Nanobody Mutations at the Surface of a SnoaL-like Protein

The target was a SnoaL-like domain-containing protein from Cyanophyceae, possibly one domain of a longer chain. Its site was mostly helical, bordered by loops and strands.

Target sequence: MSTISTQAIATLIANYFAATRAMDVEAWLETFAEDAIDYDPVGGAVLEGHTAIRQFFLSIAGMFETVGLTEEFVHIVDNEVAVKWTGRGIGKNGHEVIFEGIDIFEINAAGKIQTLRAYWNPEVAIAALQR

Starting nanobody: QVQLVESGGGLVQAGGSLRLSCAASGSTDGVIAMGWYRQAPGKQRELVAAILADGRTLYADSVKGRFTISRDNAKNTVYLQMNSLKPGDTAVYYCNLVTYDDGRFYDYWGQGTQVTVSS

Predicted starting complex, target first:
Amino acid sequence: MSTISTQAIATLIANYFAATRAMDVEAWLETFAEDAIDYDPVGGAVLEGHTAIRQFFLSIAGMFETVGLTEEFVHIVDNEVAVKWTGRGIGKNGHEVIFEGIDIFEINAAGKIQTLRAYWNPEVAIAALQR
Amino acid sequence: QVQLVESGGGLVQAGGSLRLSCAASGSTDGVIAMGWYRQAPGKQRELVAAILADGRTLYADSVKGRFTISRDNAKNTVYLQMNSLKPGDTAVYYCNLVTYDDGRFYDYWGQGTQVTVSS
Repeated sequence: MSTISTQAIATLIANYFAATRAMDVEAWLETFAEDAIDYDPVGGAVLEGHTAIRQFFLSIAGMFETVGLTEEFVHIVDNEVAVKWTGRGIGKNGHEVIFEGIDIFEINAAGKIQTLRAYWNPEVAIAALQR
Repeated sequence: QVQLVESGGGLVQAGGSLRLSCAASGSTDGVIAMGWYRQAPGKQRELVAAILADGRTLYADSVKGRFTISRDNAKNTVYLQMNSLKPGDTAVYYCNLVTYDDGRFYDYWGQGTQVTVSS
């Protein structure tokens, strides 16, 4: 029995990425379950719950004048989503920074992100601010 | 309102060391990152090192292994230990503090401290 439609999942994913482009941490957090786990990036620290997830967003976004992610490709199967995205930002020196990654989402029955696995390297994105 | 005061700059021979300090005063609620940027004459300001609220550190490739950023929360002070200095490290070094409050990001900058590395 499905408790969440494909259309609702697509809308949730669009909201997630739109919130990054708005640099709106609260709108972004609303896409996550309160007990969500964010492996962001995969291989790094595990972010458990809204407090840790919020702080990560703010820490990354605060290194830029502006930054945002655009979903290039979205593929939904049942309650899981694979997304290829591109990040664009302007560093505090005025230079454009371009980076990319892949996110794997698991959506719960309430229509919230329960698990996120983000395949990207934040150090590469932030290292571009050094030029 | 936050004020940042840098200290520790100066003239040093190549291969030498300096330790920069940046003391933050005023309201430091909502700090999400502190860091150091530098600007050489005729060049744009560039990130040197940052320390995030969760303790993660970030470094420019050109300074990795030579510079170490650290923070003393009791003193609201961030430090940059600069070892094995090269003439290319010559620049004005600026302390940066980023806060998030009431839905907005705020950047605070120090006045800068000159570091000059002679060959």

Residues are numbered sequentially along each chain, not by an antibody scheme. All structures were modeled, so every effect on binding is a prediction rather than a measurement. Each variant was made from, and compared with, the best design so far: the incumbent. Mutations always refer to the nanobody.

1. Ile32→Val, in CDR1, was predicted to strengthen binding. Valine kept isoleucine's contact with target Leu58 and added a backbone hydrogen bond to target Ser59, perhaps because the shorter side chain let the loop approach. Elsewhere, nanobody Lys64 gained a salt bridge to target Glu123. This variant became the incumbent.

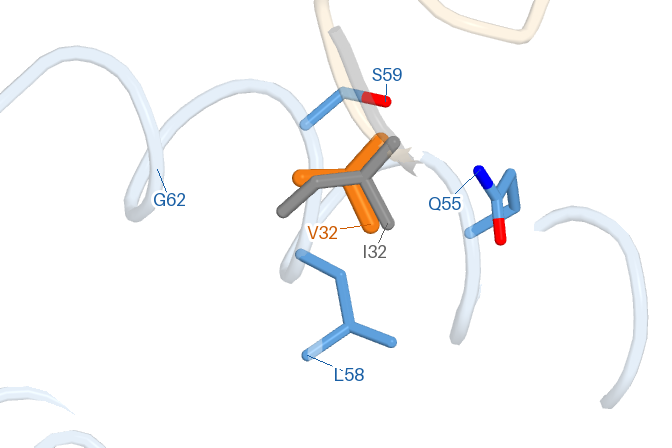
Ile32→Val near target Gln55, Leu58, Ser59 and Gly62, with the old side chain gray, the new one orange and target residues blue. Each close-up shows one of several predicted models, with close polar atoms joined by dashes; the text counts only contacts that most of the models share.

2. Asp101→Leu, in CDR3, left computed binding essentially unchanged. Neither residue engaged the target steadily, so the added hydrophobic surface apparently had no partner. The incumbent stayed.

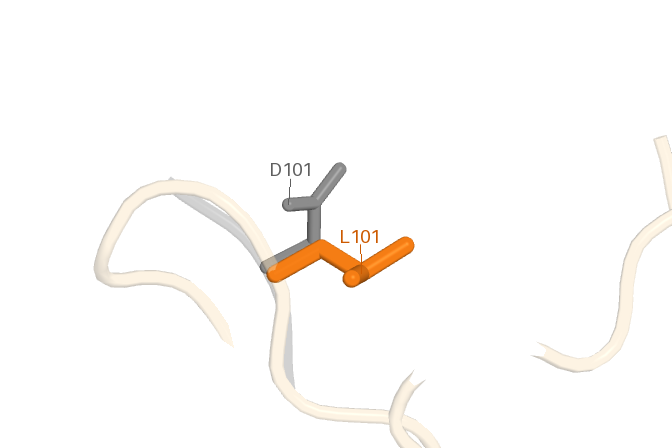
Asp101→Leu, with no target residue near enough to draw.

3. With Ala33→Leu in CDR1 and Leu58→Gln in CDR2, computed binding fell sharply. Alanine had grazed target Met63; leucine pressed against both it and Gly62. Glutamine retained the contact with target Ile126, though it was a polar partner for a hydrophobic residue. Nanobody Val32 lost its hydrogen bond, and nanobody Leu47 and Ala50 lost touch with target Met63. Either mutation could have been responsible, and both were dropped.

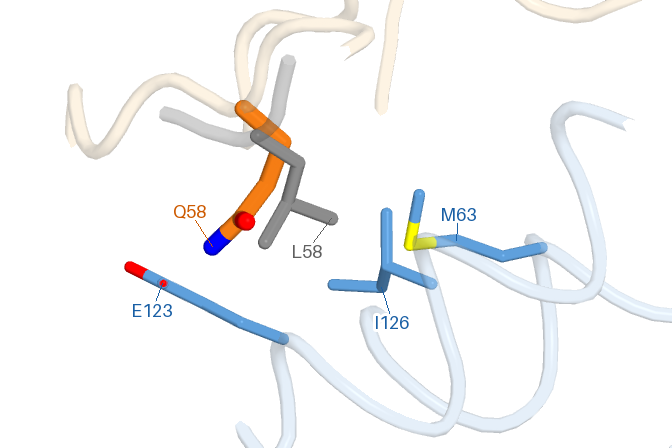
Leu58→Gln beside target Met63, Glu123 and Ile126.

4. Phe105→Met, in CDR3, was predicted to weaken binding greatly. The ring had spanned target Met23, Leu58, Ala61 and Gly62, whereas methionine missed Met23. A flexible chain probably covered this nonpolar patch less well, and a new contact between nanobody Trp109 and target Lys92 did not compensate. Phenylalanine stayed.

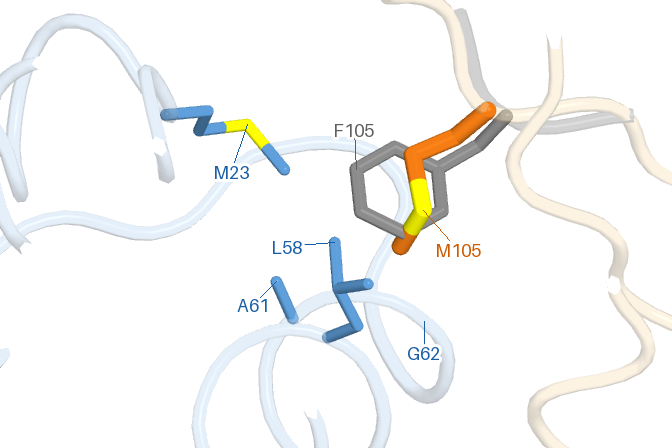
Phe105→Met among target Met23, Leu58, Ala61 and Gly62.

5. Leu52→Val, in CDR2, was predicted to be harmless but no improvement. Leucine had reached target Ser59 and Met63; the shorter valine reached only Ser59. Nanobody Val32 lost its hydrogen bond while nanobody Trp109 met target Lys92, so losses and gain may have balanced. Leucine was retained.

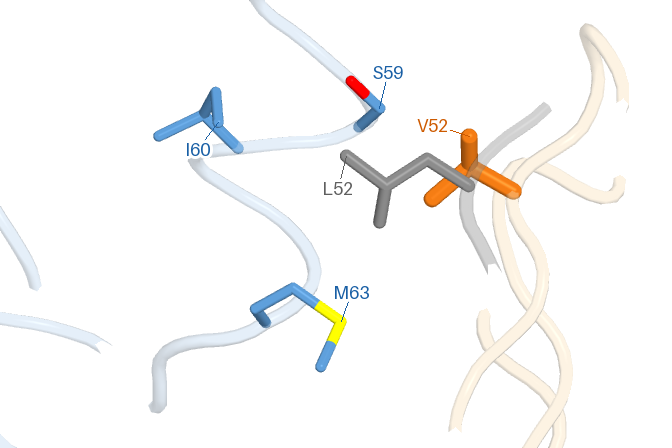
Leu52→Val near target Ser59, Ile60 and Met63.

6. Gly30→Asn and Met34→Thr, both in CDR1, together raised computed binding. Neither position made a lasting target contact before or after, so contacts did not explain the gain. An effect on loop shape was possible, but neither mutation could be credited alone. Both entered the incumbent.

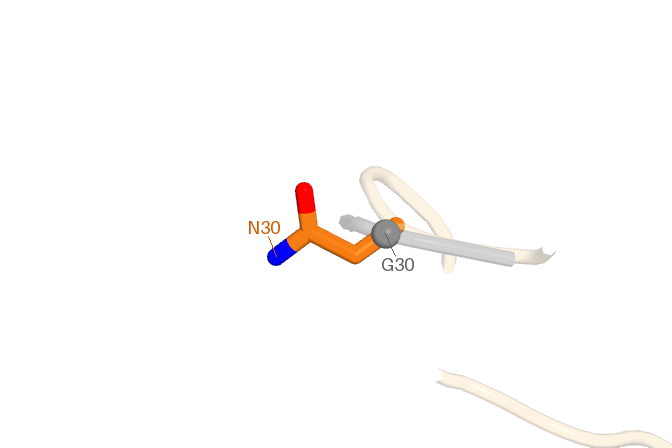
Gly30→Asn, with no target residue within drawing range.

7. Ala33→Arg was predicted to be very harmful and was discarded. Alanine had lightly brushed target Ser59 and Met63; with arginine, the complex could not be modeled reliably. A long, charged side chain probably fitted poorly so near the methionine.

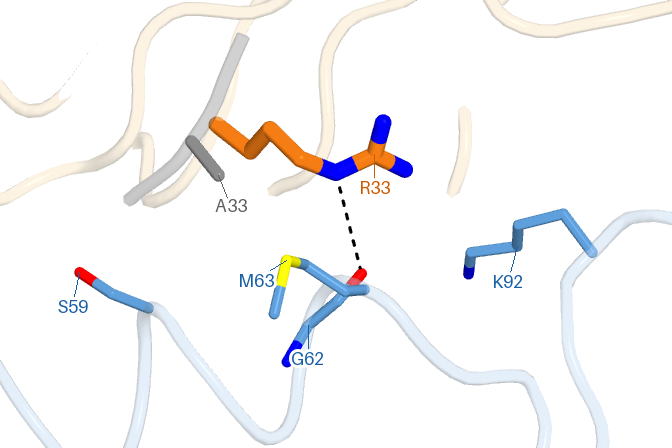
Ala33→Arg with target Ser59, Gly62, Met63 and Lys92.

8. Computed binding went down with Asp107→Ser, in CDR3. Aspartate had rested against target Lys92 and formed a salt bridge with it, despite the like charge of nearby target Glu65. Neutral serine only skimmed the lysine, suggesting that the attraction had outweighed the repulsion. Aspartate stayed.

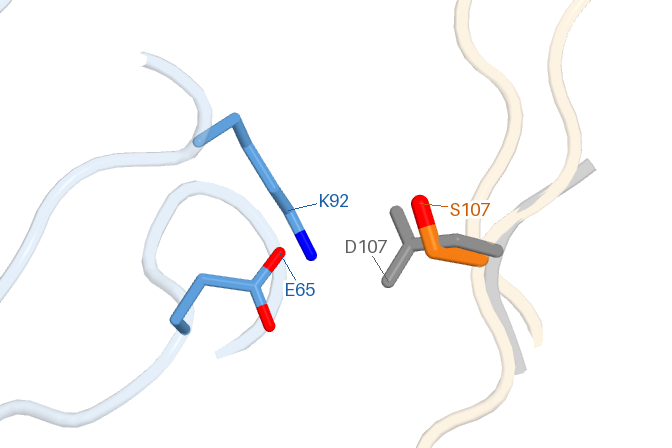
Asp107→Ser beside target Glu65 and Lys92.

9. Leu52→Tyr in CDR2, combined with Tyr100→Met in CDR3, was predicted to weaken binding severely. In the incumbent, Leu52 lay against target Ser59 and Met63, and Tyr100 against target Val25 and Leu58. The variant had no dependable placement, leaving both crowding at 52 and loss of the ring at 100 as possible causes. Neither mutation was kept.

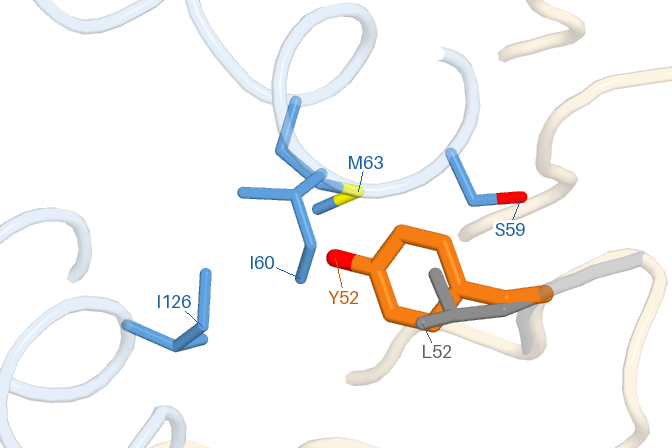
Leu52→Tyr, laid onto the earlier design's pose, with target Ser59, Ile60, Met63 and Ile126.

10. Tyr100→Val lowered computed binding steeply. Valine still touched target Leu58 but no longer Val25, and nanobody Leu47 lost contact with target Leu129. The small side chain seemed unable to span the surface that the ring had covered, and it was rejected.

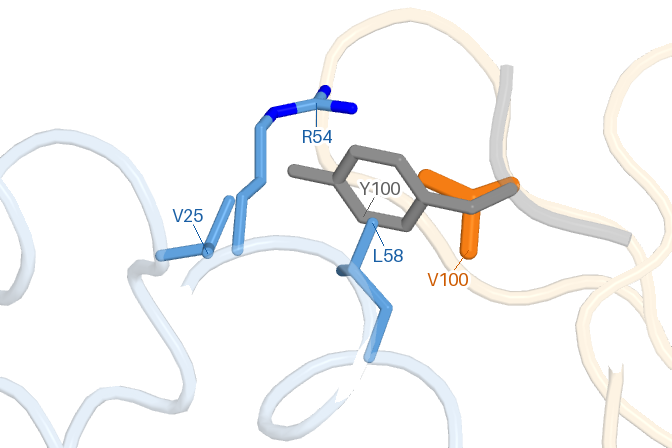
Tyr100→Val near target Val25, Arg54 and Leu58.

11. Asp107→Tyr was predicted to do great harm to binding. No trustworthy arrangement of the complex emerged. Tyrosine lacked the charge that had paired with target Lys92, and its bulk may have added to the cost. The incumbent stood.

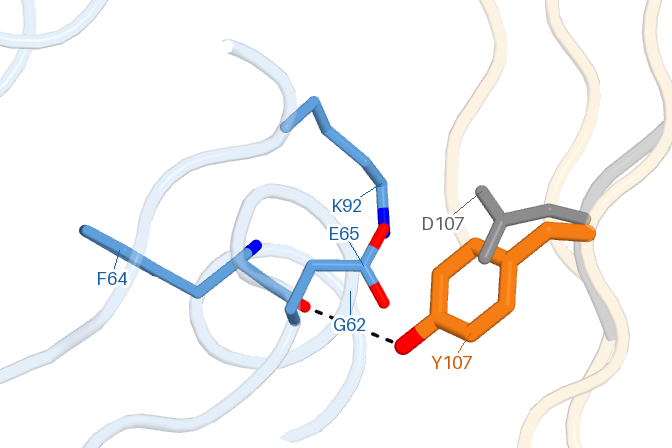
Asp107→Tyr with target Gly62, Phe64, Glu65 and Lys92.

12. Tyr100→Glu was predicted to weaken binding. Like valine, glutamate kept target Leu58 and lost Val25, but it also formed a salt bridge with target Arg54. Nanobody Leu58 gained contact with target Glu123, and nanobody Tyr59 a backbone hydrogen bond to target Gln130. These gains may have made the loss milder than with valine, but tyrosine stayed.

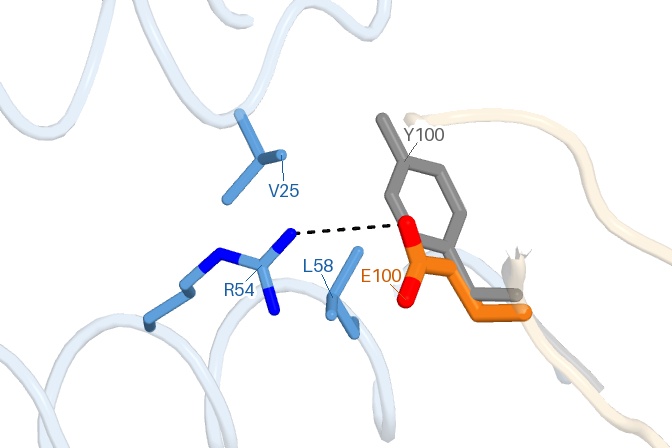
Tyr100→Glu beside target Val25, Arg54 and Leu58.

13. Ala50→Lys in CDR2, together with Tyr100→Phe, sent computed binding far down. Alanine had sat against target Met63 and tyrosine against target Val25 and Leu58; the variant could not be placed with confidence. Burying a lysine seemed likelier to hurt than removing a hydroxyl, but neither was tested alone. Both were dropped.

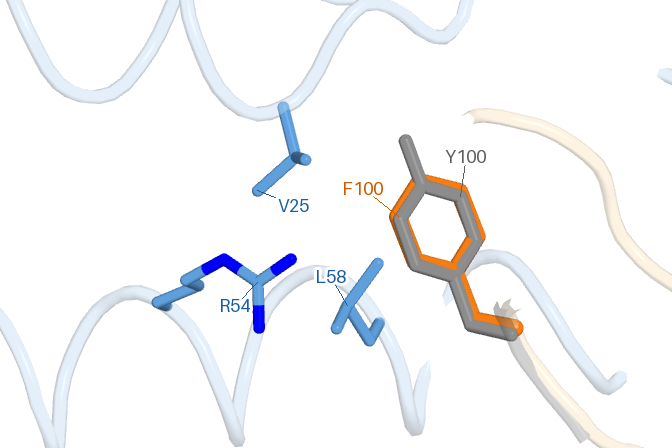
Tyr100→Phe with target Val25, Arg54 and Leu58.

14. Asp54→Asn, in CDR2, was predicted to be harmful. Aspartate had no persistent target contact, and asparagine only just reached target Gln55. However, nanobody Arg56 lost its hydrogen bond to the backbone of target Asp40. The aspartate may have helped position that arginine, and it was retained.

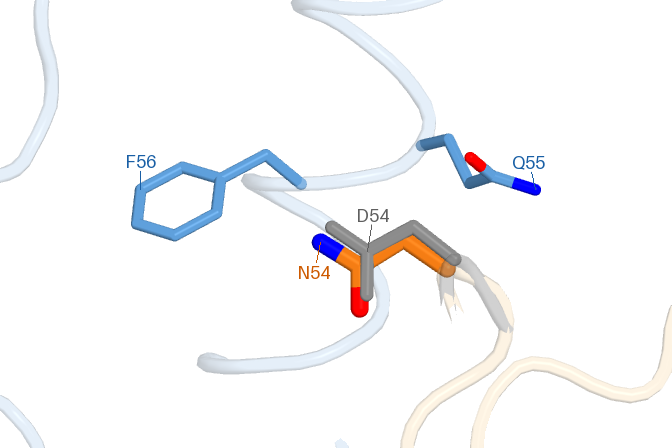
Asp54→Asn near target Gln55 and Phe56.

15. Val32→Leu with Asp107→Gly produced a large drop in computed binding. Valine had touched target Leu58 and Ser59, with a backbone hydrogen bond to the latter, and aspartate had paired with target Lys92. The variant gave no reliable model to show which contacts survived, and it was set aside.

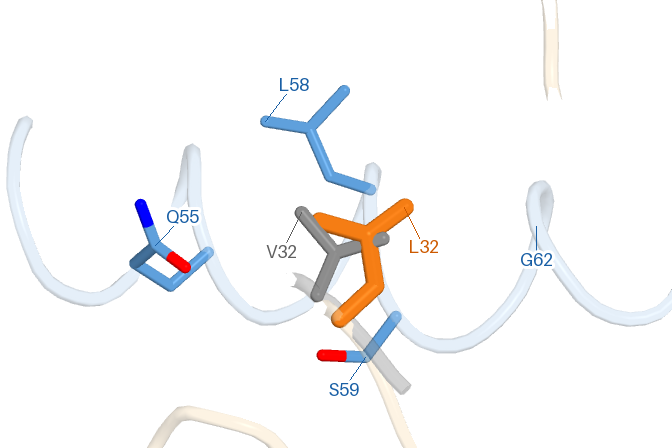
Val32→Leu among target Gln55, Leu58, Ser59 and Gly62.

16. Asp107→Gly alone was predicted to weaken binding greatly. The salt bridge to target Lys92 vanished, as did nanobody Arg45's backbone hydrogen bond to target Asn93 and nanobody Leu47's contact with target Leu129. Glycine may have loosened the loop as well as removing the charge, and it was rejected. It could have accounted for the previous result, leaving the effect of Val32→Leu unknown.

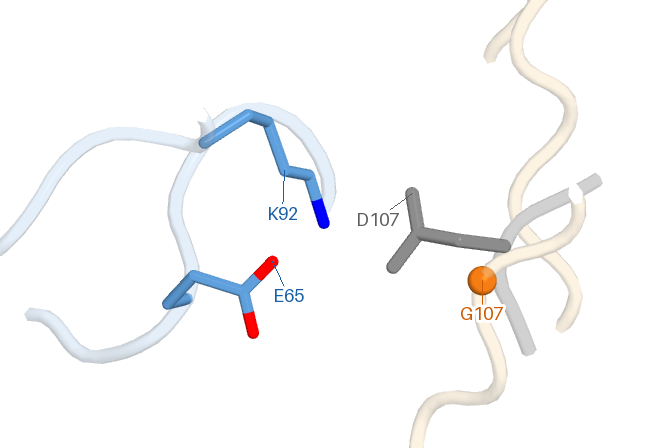
Asp107→Gly beside target Glu65 and Lys92.

17. Ala33→Val was predicted to strengthen binding. Alanine's faint contacts with target Ser59 and Met63 gave way to firm ones with Gly62 and Met63. Nanobody Leu47 gained a backbone hydrogen bond to target Gln130, Leu52 met target Phe56, and Arg56 met target Ala45. Nanobody Leu47 lost target Leu129, and Ala50 lost target Met63. A compact hydrophobic group apparently suited this space, and the variant became the incumbent.

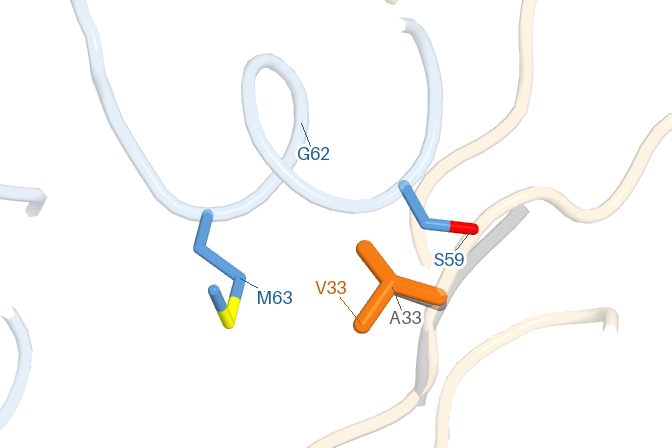
Ala33→Val near target Ser59, Gly62 and Met63.

That last variant was the best overall, carrying Gly30→Asn, Ile32→Val, Ala33→Val and Met34→Thr, all in CDR1. Its interface was modeled with confidence, and its predicted binding was far stronger than the starting design's.

Final nanobody: QVQLVESGGGLVQAGGSLRLSCAASGSTDNVVVTGWYRQAPGKQRELVAAILADGRTLYADSVKGRFTISRDNAKNTVYLQMNSLKPGDTAVYYCNLVTYDDGRFYDYWGQGTQVTVSS

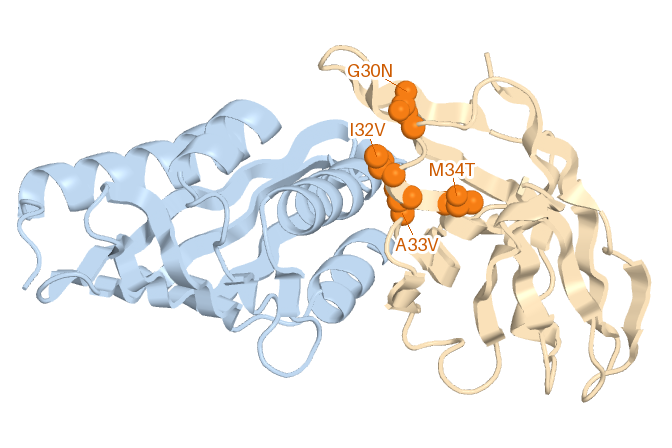
The final complex, with the target pale blue, the nanobody pale orange and side chains that differ from the start as orange spheres.

The predictions favored close nonpolar packing along the target helix from Leu58 to Met63. Compact valines suited nanobody positions 32 and 33, the first also making a backbone hydrogen bond to target Ser59. Aromatic rings did best at nanobody 100, reaching target Val25 and Leu58, and at 105, covering target Met23, Leu58, Ala61 and Gly62. Nanobody 52 accepted leucine or valine. Around this core, the models favored aspartate at nanobody 107, paired with target Lys92, and at 54, possibly supporting nanobody Arg56. Nanobody Leu58 and the framework supplied further contacts along the target helix from Pro122 to Gln130.

The predictions argued against arginine at nanobody 33, giving up the rings at 100 or 105, and removing the negative charge at 54 or 107. Leucine at 33, lysine at 50, tyrosine at 52 and glutamine at 58 remained suspect, each having been tried only within an unfavorable pair.